Side-chain swaps in a minibinder against a Marinobacter DUF952 protein

The target was the DUF952 domain-containing protein from Marinobacter.

Target sequence: MEVRHLYRVISAKGWWKAHRSGVIEPCQADRRAGLMHLSTRDQVEAVAVQHFSASEFPVVVELDVDHFRDDLHWQAPTMSLPGGSPMLRGSCIDMGWVSGLHLLLFSEQNGNPRCTMKAERLDWVL

Starting binder: RRSRRSRRGRRGRSRREAIRIFRSMLRFIRLMYAYYLETGDEELLALIITYAVELIEEIIEELQ

Co-folded model of the target and the binder:
Amino acid sequence: MEVRHLYRVISAKGWWKAHRSGVIEPCQADRRAGLMHLSTRDQVEAVAVQHFSASEFPVVVELDVDHFRDDLHWQAPTMSLPGGSPMLRGSCIDMGWVSGLHLLLFSEQNGNPRCTMKAERLDWVL
Amino acid sequence: RRSRRSRRGRRGRSRREAIRIFRSMLRFIRLMYAYYLETGDEELLALIITYAVELIEEIIEELQ
């Protein structure tokens, strides 16, 4: 079973900063773990709702796994992440690995926050 | 050919790299604007304006 894309949810500010630096920098959880947290497609909306607010205007960065497959580590599934957790060895994500960008729409369902990843993606050709 | 020294903050990148970055930043602003038109979210419009100003400042710095 071979994954072609993995995802990173990041604030609009973080994405903007990455253009200047050329990398997406670790968050606090990444620094604690010593690894960069990534997401599968099925995990994106849950990660976004759990870790971001709509006012941060988070985006979903699509990454081409062919650039970093040898540095992936998959943590075992947990109750909160039944599909497991893809983790990247290293201290940043290279902007050259980016293949696309999606926006998120936040809403509520029965008073609970929800978000949906927009199907439309901005092609990221480097 | 430049007639004046570049500011130190821009020393490490080529003109071609800078233009590529500016185009990417502009594409992101245009995507946000498309979503503003779709959603009417005034907070998103404020963010778009903030980033447009920052992009202009980056371009001006590159030209110095």

All structures and binding changes described here were computed, and none was checked by experiment.

Trial 1. Judged against the starting design, the first reference, p.Met25Phe + p.Met32Ile conferred diminished predicted binding. Binder Met25 had lain against target Trp16 and His19, whereas Phe25 reached only Trp16, and Ile32 merely grazed target Ala12. The binder shifted and lost its hydrogen bond from Ser24 to target His19, so flexible methionine may have fitted better.

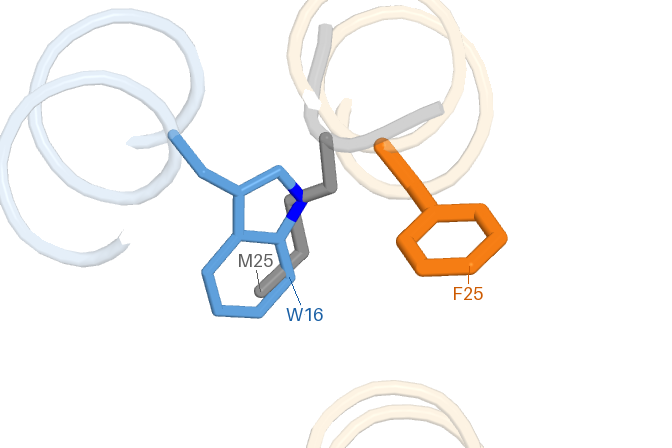
p.Met25Phe beside target Trp16, with the old binder overlaid on the new pose (old side chain gray, new orange, target residues blue). Only one of the repeated predictions is pictured each time, with dashes for its possible hydrogen bonds; only those that persist from model to model count as bonds in the text.

Trial 2. The p.Phe28Met + p.Leu47Glu pair sharply reduced predicted affinity, leaving no reliable complex. Binder Phe28 had rested on target Trp15, Trp16, Val59 and Leu101, and Leu47 had brushed target Ala12 and Phe57. Losing the ring or adding charge near nonpolar residues could each have been responsible.

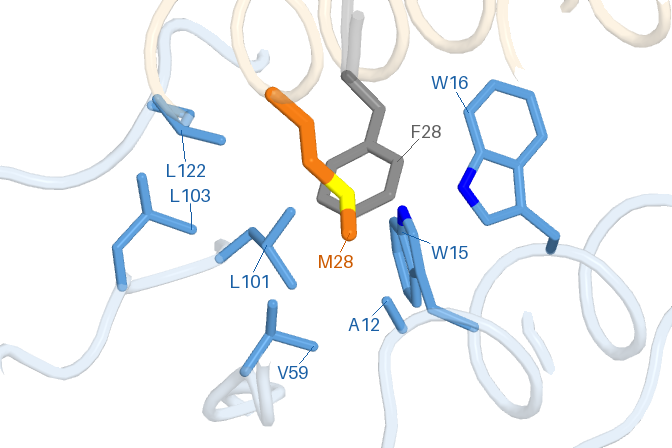
p.Phe28Met among target Trp15, Trp16, Val59 and Leu101.

Trial 3. The binder with p.Phe28Gln was expected to bind far more avidly and became the reference. In a shifted pose, Gln28 still packed against target Trp15 and Trp16, but also hydrogen-bonded to His19 and the backbone of Ala12 and Trp16. The site looked hydrophobic, yet an amide apparently satisfied polar groups that a phenyl ring could not.

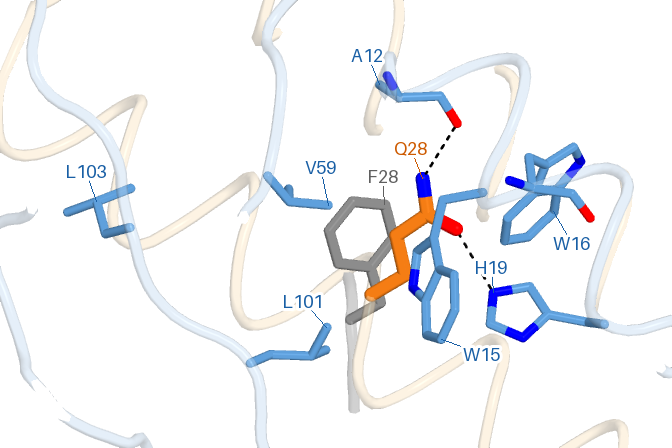
p.Phe28Gln with target Ala12, Trp15, Trp16 and His19.

Trial 4. Against the reference, p.Ser24Met + p.Glu58Phe conferred much weaker predicted binding, with no dependable pose. The swaps removed the groups behind a hydrogen bond to target His19 and a salt bridge to target Arg20, respectively, and both added bulk.

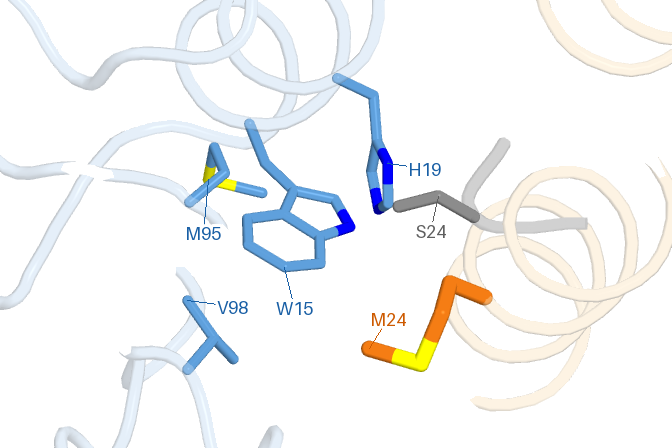
p.Ser24Met near target Trp15 and His19.

Trial 5. The p.Gln28Phe + p.Leu44Ala + p.Tyr51Phe + p.Glu54Asp combination greatly reduced predicted affinity. The pose moved, although binder Ala44 still touched target Phe57, Phe51 spread over target Ala12, Lys13 and Trp16, and Asp54 kept the bridge to target Arg20. Given trial 3, losing the glutamine's hydrogen bonds probably outweighed the extra packing.

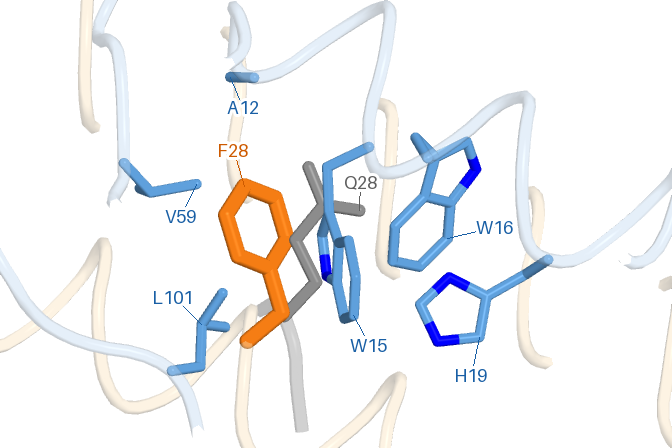
p.Gln28Phe with target Ala12, Trp15, Trp16 and His19.

Trial 6. The binder with p.Arg8Asp + p.Ser24Ala + p.Glu43Arg + p.Tyr51Leu was expected to bind more avidly and became the reference. Binder Arg43 lay against target Ser55 and Phe57, where glutamate had hardly reached Phe57. Ala24 kept contact with target His19 without the hydrogen bond, Leu51 took over the packing on target Trp16, and Asp8 made no lasting contact. The pose also shifted, and no one swap could be credited.

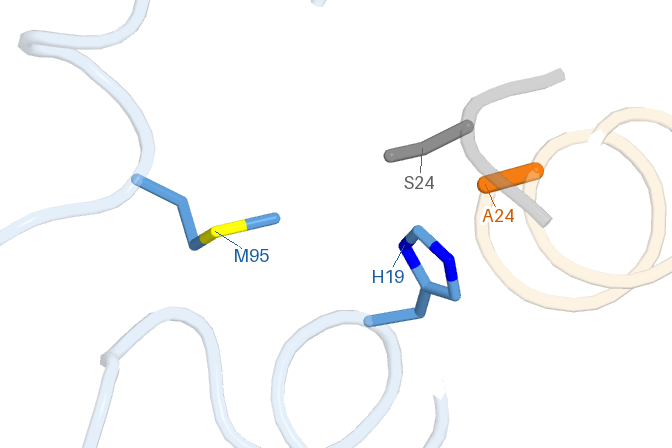
p.Ser24Ala beside target His19 and Met95.

Trial 7. Relative to the reference, p.Gln28Phe + p.Ile29Val + p.Tyr35Phe + p.Val53Pro conferred much poorer predicted binding, and the complex could not be modelled reliably. The swaps removed the Gln28 amide, shortened a side chain touching target Trp16, and deleted the hydroxyl of a tyrosine bonded to the target's Leu104 backbone. Proline may also have disrupted the binder's third helix.

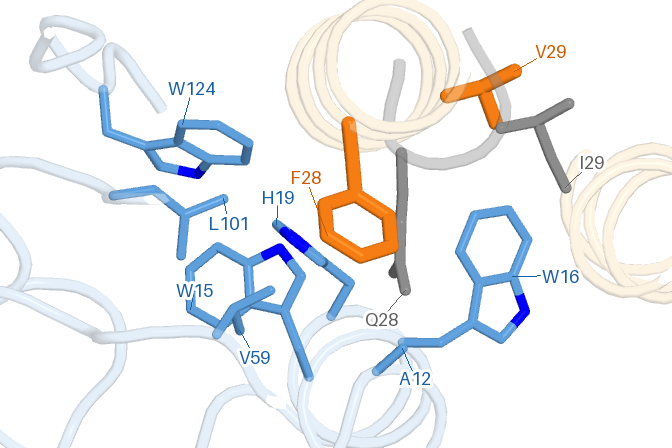
p.Gln28Phe + p.Ile29Val near target Ala12, Trp15, Trp16 and His19.

Trial 8. The p.Ile21Leu + p.Gln28Asn + p.Ile29Leu + p.Arg43Gln set cut predicted affinity steeply and left the pose uncertain. Asparagine is one methylene shorter than glutamine and perhaps could not span the same hydrogen bonds. The other swaps, however, altered side chains packed on target His19 and Arg20, on Trp16, and on Ser55 and Phe57.

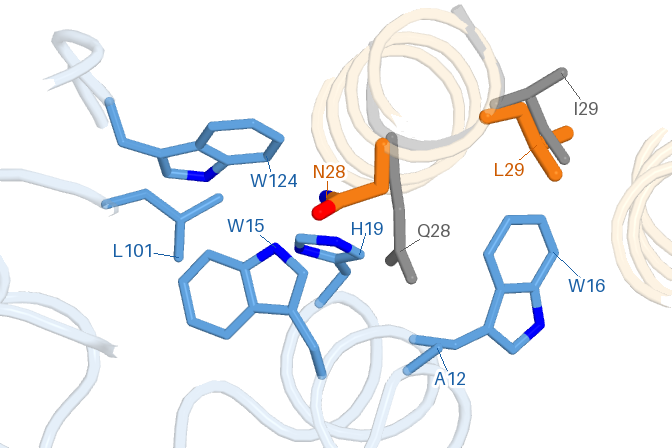
p.Gln28Asn + p.Ile29Leu overlaid on the earlier pose, near target Ala12, Trp15, Trp16 and His19.

Trial 9. The binder with p.Leu51Lys was expected to bind far less avidly, and no convincing complex emerged. Leucine had covered target Trp16. Lysine probably brought a poorly solvated charge to that nonpolar contact.

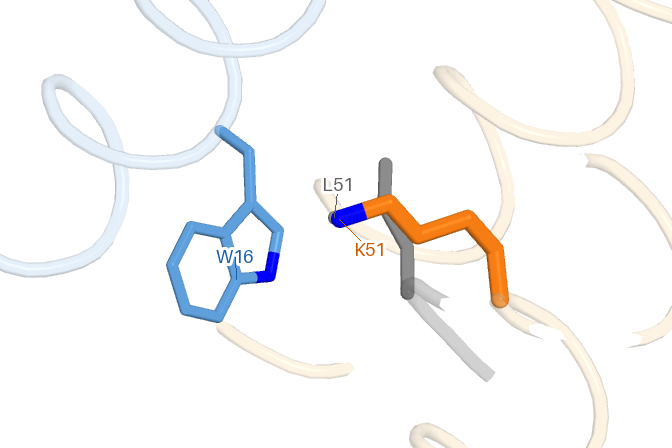
p.Leu51Lys beside target Trp16.

Trial 10. Judged against the reference, p.Ile21Tyr + p.Tyr35His + p.Leu47Met + p.Leu51Tyr conferred greatly diminished predicted binding, without a trustworthy pose. The old side chains had contacted target His19 and Arg20, Leu104 and Leu105, Lys13, and Trp16, respectively. The two new rings at binder positions 21 and 51 may have crowded the interface, though earlier references had accommodated Tyr51.

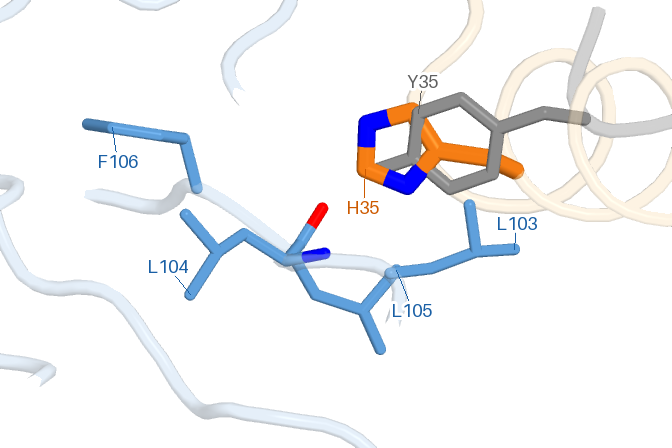
p.Tyr35His near target Leu103, Leu104, Leu105 and Phe106.

Trial 11. The p.Met25Gln + p.Leu44Lys pair greatly lowered predicted affinity, and the binder could not be placed with confidence. Binder Met25 had spanned target Trp16, His19 and Arg20, while Leu44 covered target Phe57. Both swaps made nonpolar contacts polar, probably at a cost in desolvation.

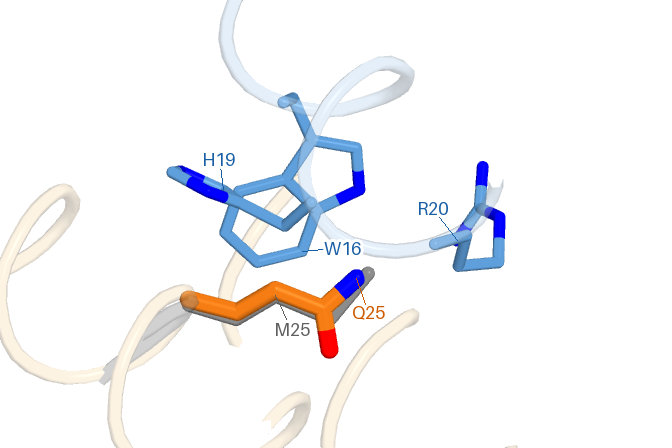
p.Met25Gln overlaid on the earlier pose, with target Trp16, His19 and Arg20.

Trial 12. The binder with p.Glu54Tyr was expected to bind much less avidly and had no well-defined pose. Binder Glu54 had formed a salt bridge with target Arg20. A bulky, neutral tyrosine could not replace it, suggesting that the charge mattered.

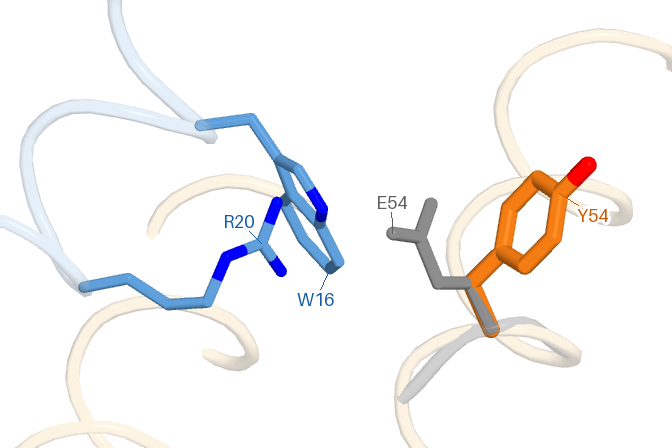
p.Glu54Tyr overlaid on the earlier pose, with target Trp16 and Arg20.

Trial 13. Compared with the reference, p.Asp41Ile conferred far weaker predicted binding. The binder's loop residue Asp41 had packed against target Phe57, which isoleucine scarcely touched. The binder shifted, pulling Ile21 and Met25 away from target His19. Aspartate may have helped shape the loop, though the contacts alone did not establish this.

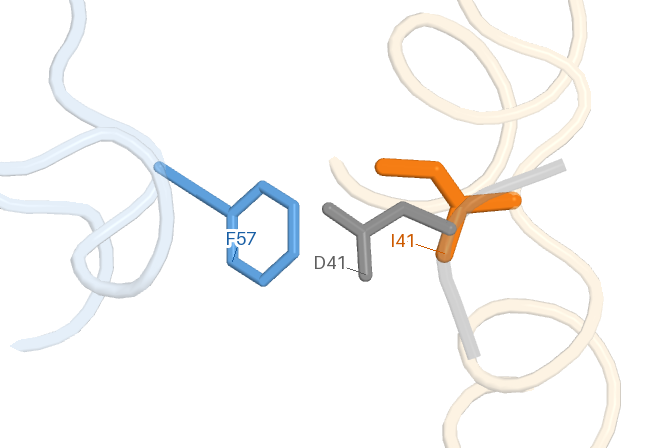
p.Asp41Ile beside target Phe57.

Trial 14. The p.Tyr35Val + p.Thr50Glu pair enhanced predicted affinity and gave the new reference. Binder Val35 packed on target Leu103, replacing the tyrosine's contacts with Leu104 and Leu105. Glu50 formed a salt bridge with target Lys13, where threonine had made no stable contact. Either could have repaid the loss of a bridge between binder Glu38 and target Lys118.

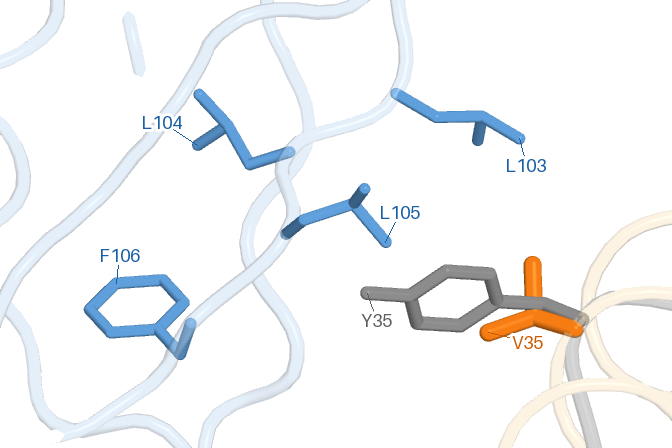
p.Tyr35Val near target Leu103, Leu104, Leu105 and Phe106.

Trial 15. The binder with p.Gln28Val + p.Leu31Trp + p.Leu51Glu + p.Glu54Arg was expected to bind far less avidly, with no credible pose. It lacked the Gln28 amide and carried a large ring where leucine had fitted against target Leu103 and Leu122. It also put an acid at the Trp16 contact and a like charge opposite Arg20 on the target. Any of these might have sufficed.

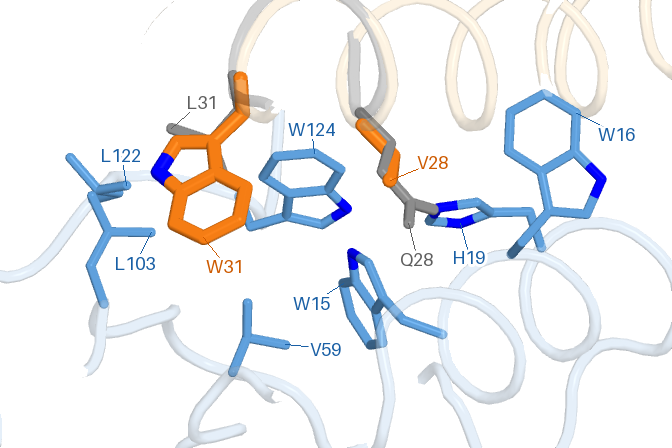
p.Gln28Val + p.Leu31Trp overlaid on the earlier pose, near target Trp15, Trp16, His19, Leu103 and Leu122.

Trial 16. Against the reference, p.Gln28Gly conferred severely diminished predicted binding and an unresolved pose. Glycine offered neither the side-chain hydrogen bonds nor the packing on target Trp15 and Trp16, and may have loosened the binder's second helix.

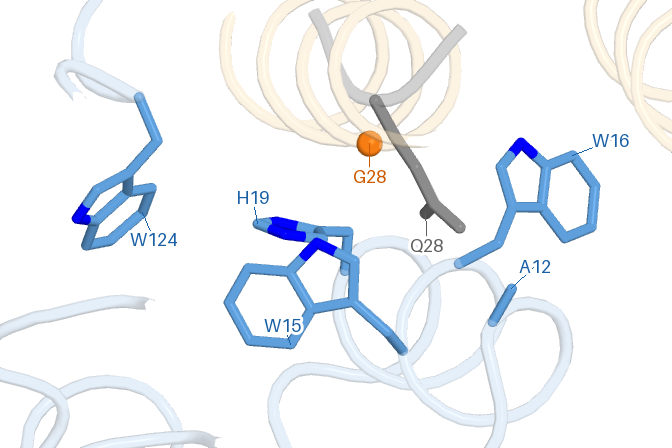
p.Gln28Gly with target Ala12, Trp15, Trp16 and His19.

Trial 17. The p.Ala24Ser + p.Arg43Pro + p.Leu51Phe + p.Glu58Asp combination strongly reduced predicted affinity. Binder Ser24 hydrogen-bonded to target His19, Phe51 touched target Ala12, Lys13 and Trp16, and Asp58 still paired with target Arg20. However, Pro43 lost target Ser55 and only skimmed Phe57, while binder Leu31 and Val35 lost target Leu122 and Leu103, respectively. Those losses plausibly outweighed the gains.

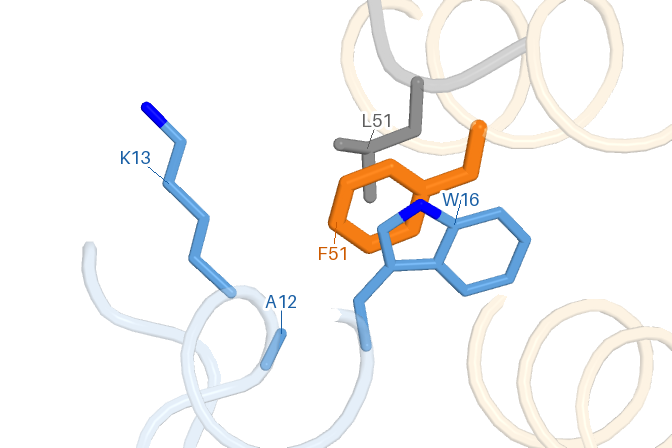
p.Leu51Phe with target Ala12, Lys13 and Trp16.

Trial 18. The binder with p.Leu47Met + p.Glu50Ser was expected to bind less avidly. Binder Met47 kept contact with target Lys13 and added Phe57, but Ser50 could not sustain the salt bridge to Lys13. Binder Arg27 also lost its hydrogen bond to the target's Asp123 backbone. The result was consistent with a useful bridge, without isolating it.

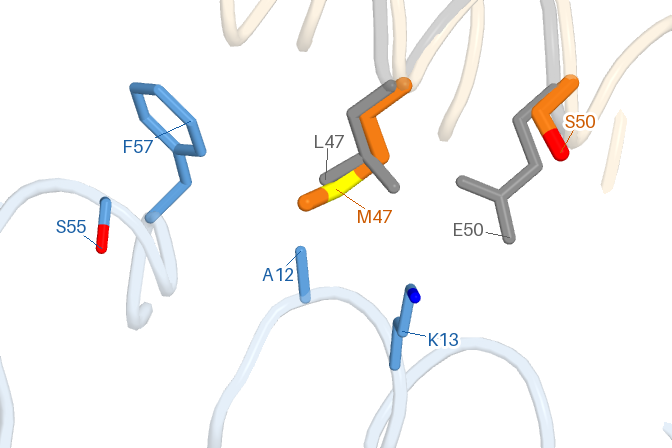
p.Leu47Met + p.Glu50Ser near target Lys13 and Phe57.

Trial 19. Judged against the reference, p.Ile21Arg + p.Ala24Arg + p.Asp41Glu + p.Glu54His conferred much weaker predicted binding, with no reliable complex. Two arginines replaced nonpolar residues facing target His19 while an acidic partner of target Arg20 disappeared, probably creating repulsion there. The loop side chain touching target Phe57 was also lengthened.

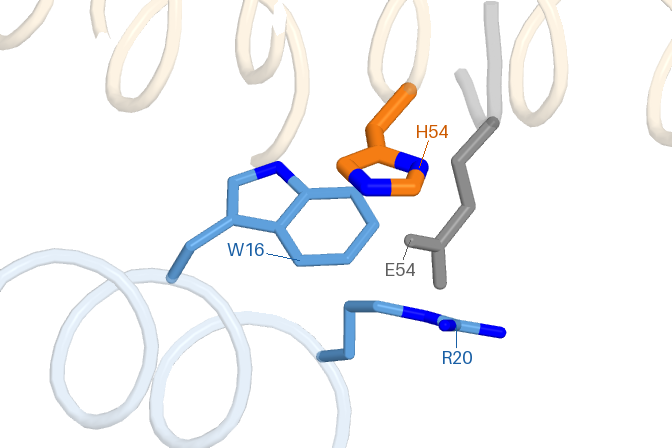
p.Glu54His with target Trp16 and Arg20.

The best design came from trial 14 and was predicted to bind far better than the start, with a confidently modelled interface. It carried p.Arg8Asp + p.Ser24Ala + p.Phe28Gln + p.Tyr35Val + p.Glu43Arg + p.Thr50Glu + p.Tyr51Leu.

Final binder: RRSRRSRDGRRGRSRREAIRIFRAMLRQIRLMYAVYLETGDERLLALIIELAVELIEEIIEELQ

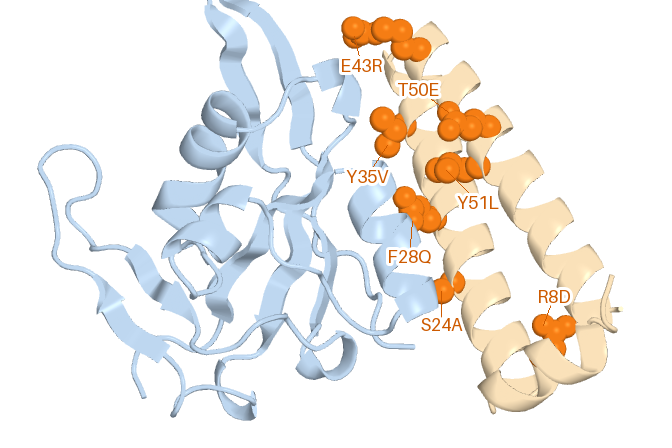
The final complex, with the target pale blue, the binder pale orange and side chains that differ from the start as orange spheres.

The predictions favored, above all, glutamine at binder position 28, packed against target Trp15 and Trp16 and hydrogen-bonded to His19 and the nearby backbone. Around it they favored nonpolar, nonaromatic side chains: binder Met25, Ile29, Leu51 and Leu55 on target Trp16, Ile21 and a small Ala24 on target His19, and Leu31 and Val35 on target Leu103. Binder acids complemented the target's basic residues, with Glu54 and Glu58 at Arg20 and Glu50 at Lys13. Binder Asp41, Arg43 and Leu44 covered target Phe57, and Arg27 bonded to the target's Asp123 backbone.

Single swaps argued most directly against phenylalanine or glycine at binder position 28, lysine at 51, tyrosine at 54 and isoleucine at 41. With less certainty, since the swaps came in groups, the predictions also disfavored helical prolines, bulky residues facing target His19 and added positive charge near target Arg20.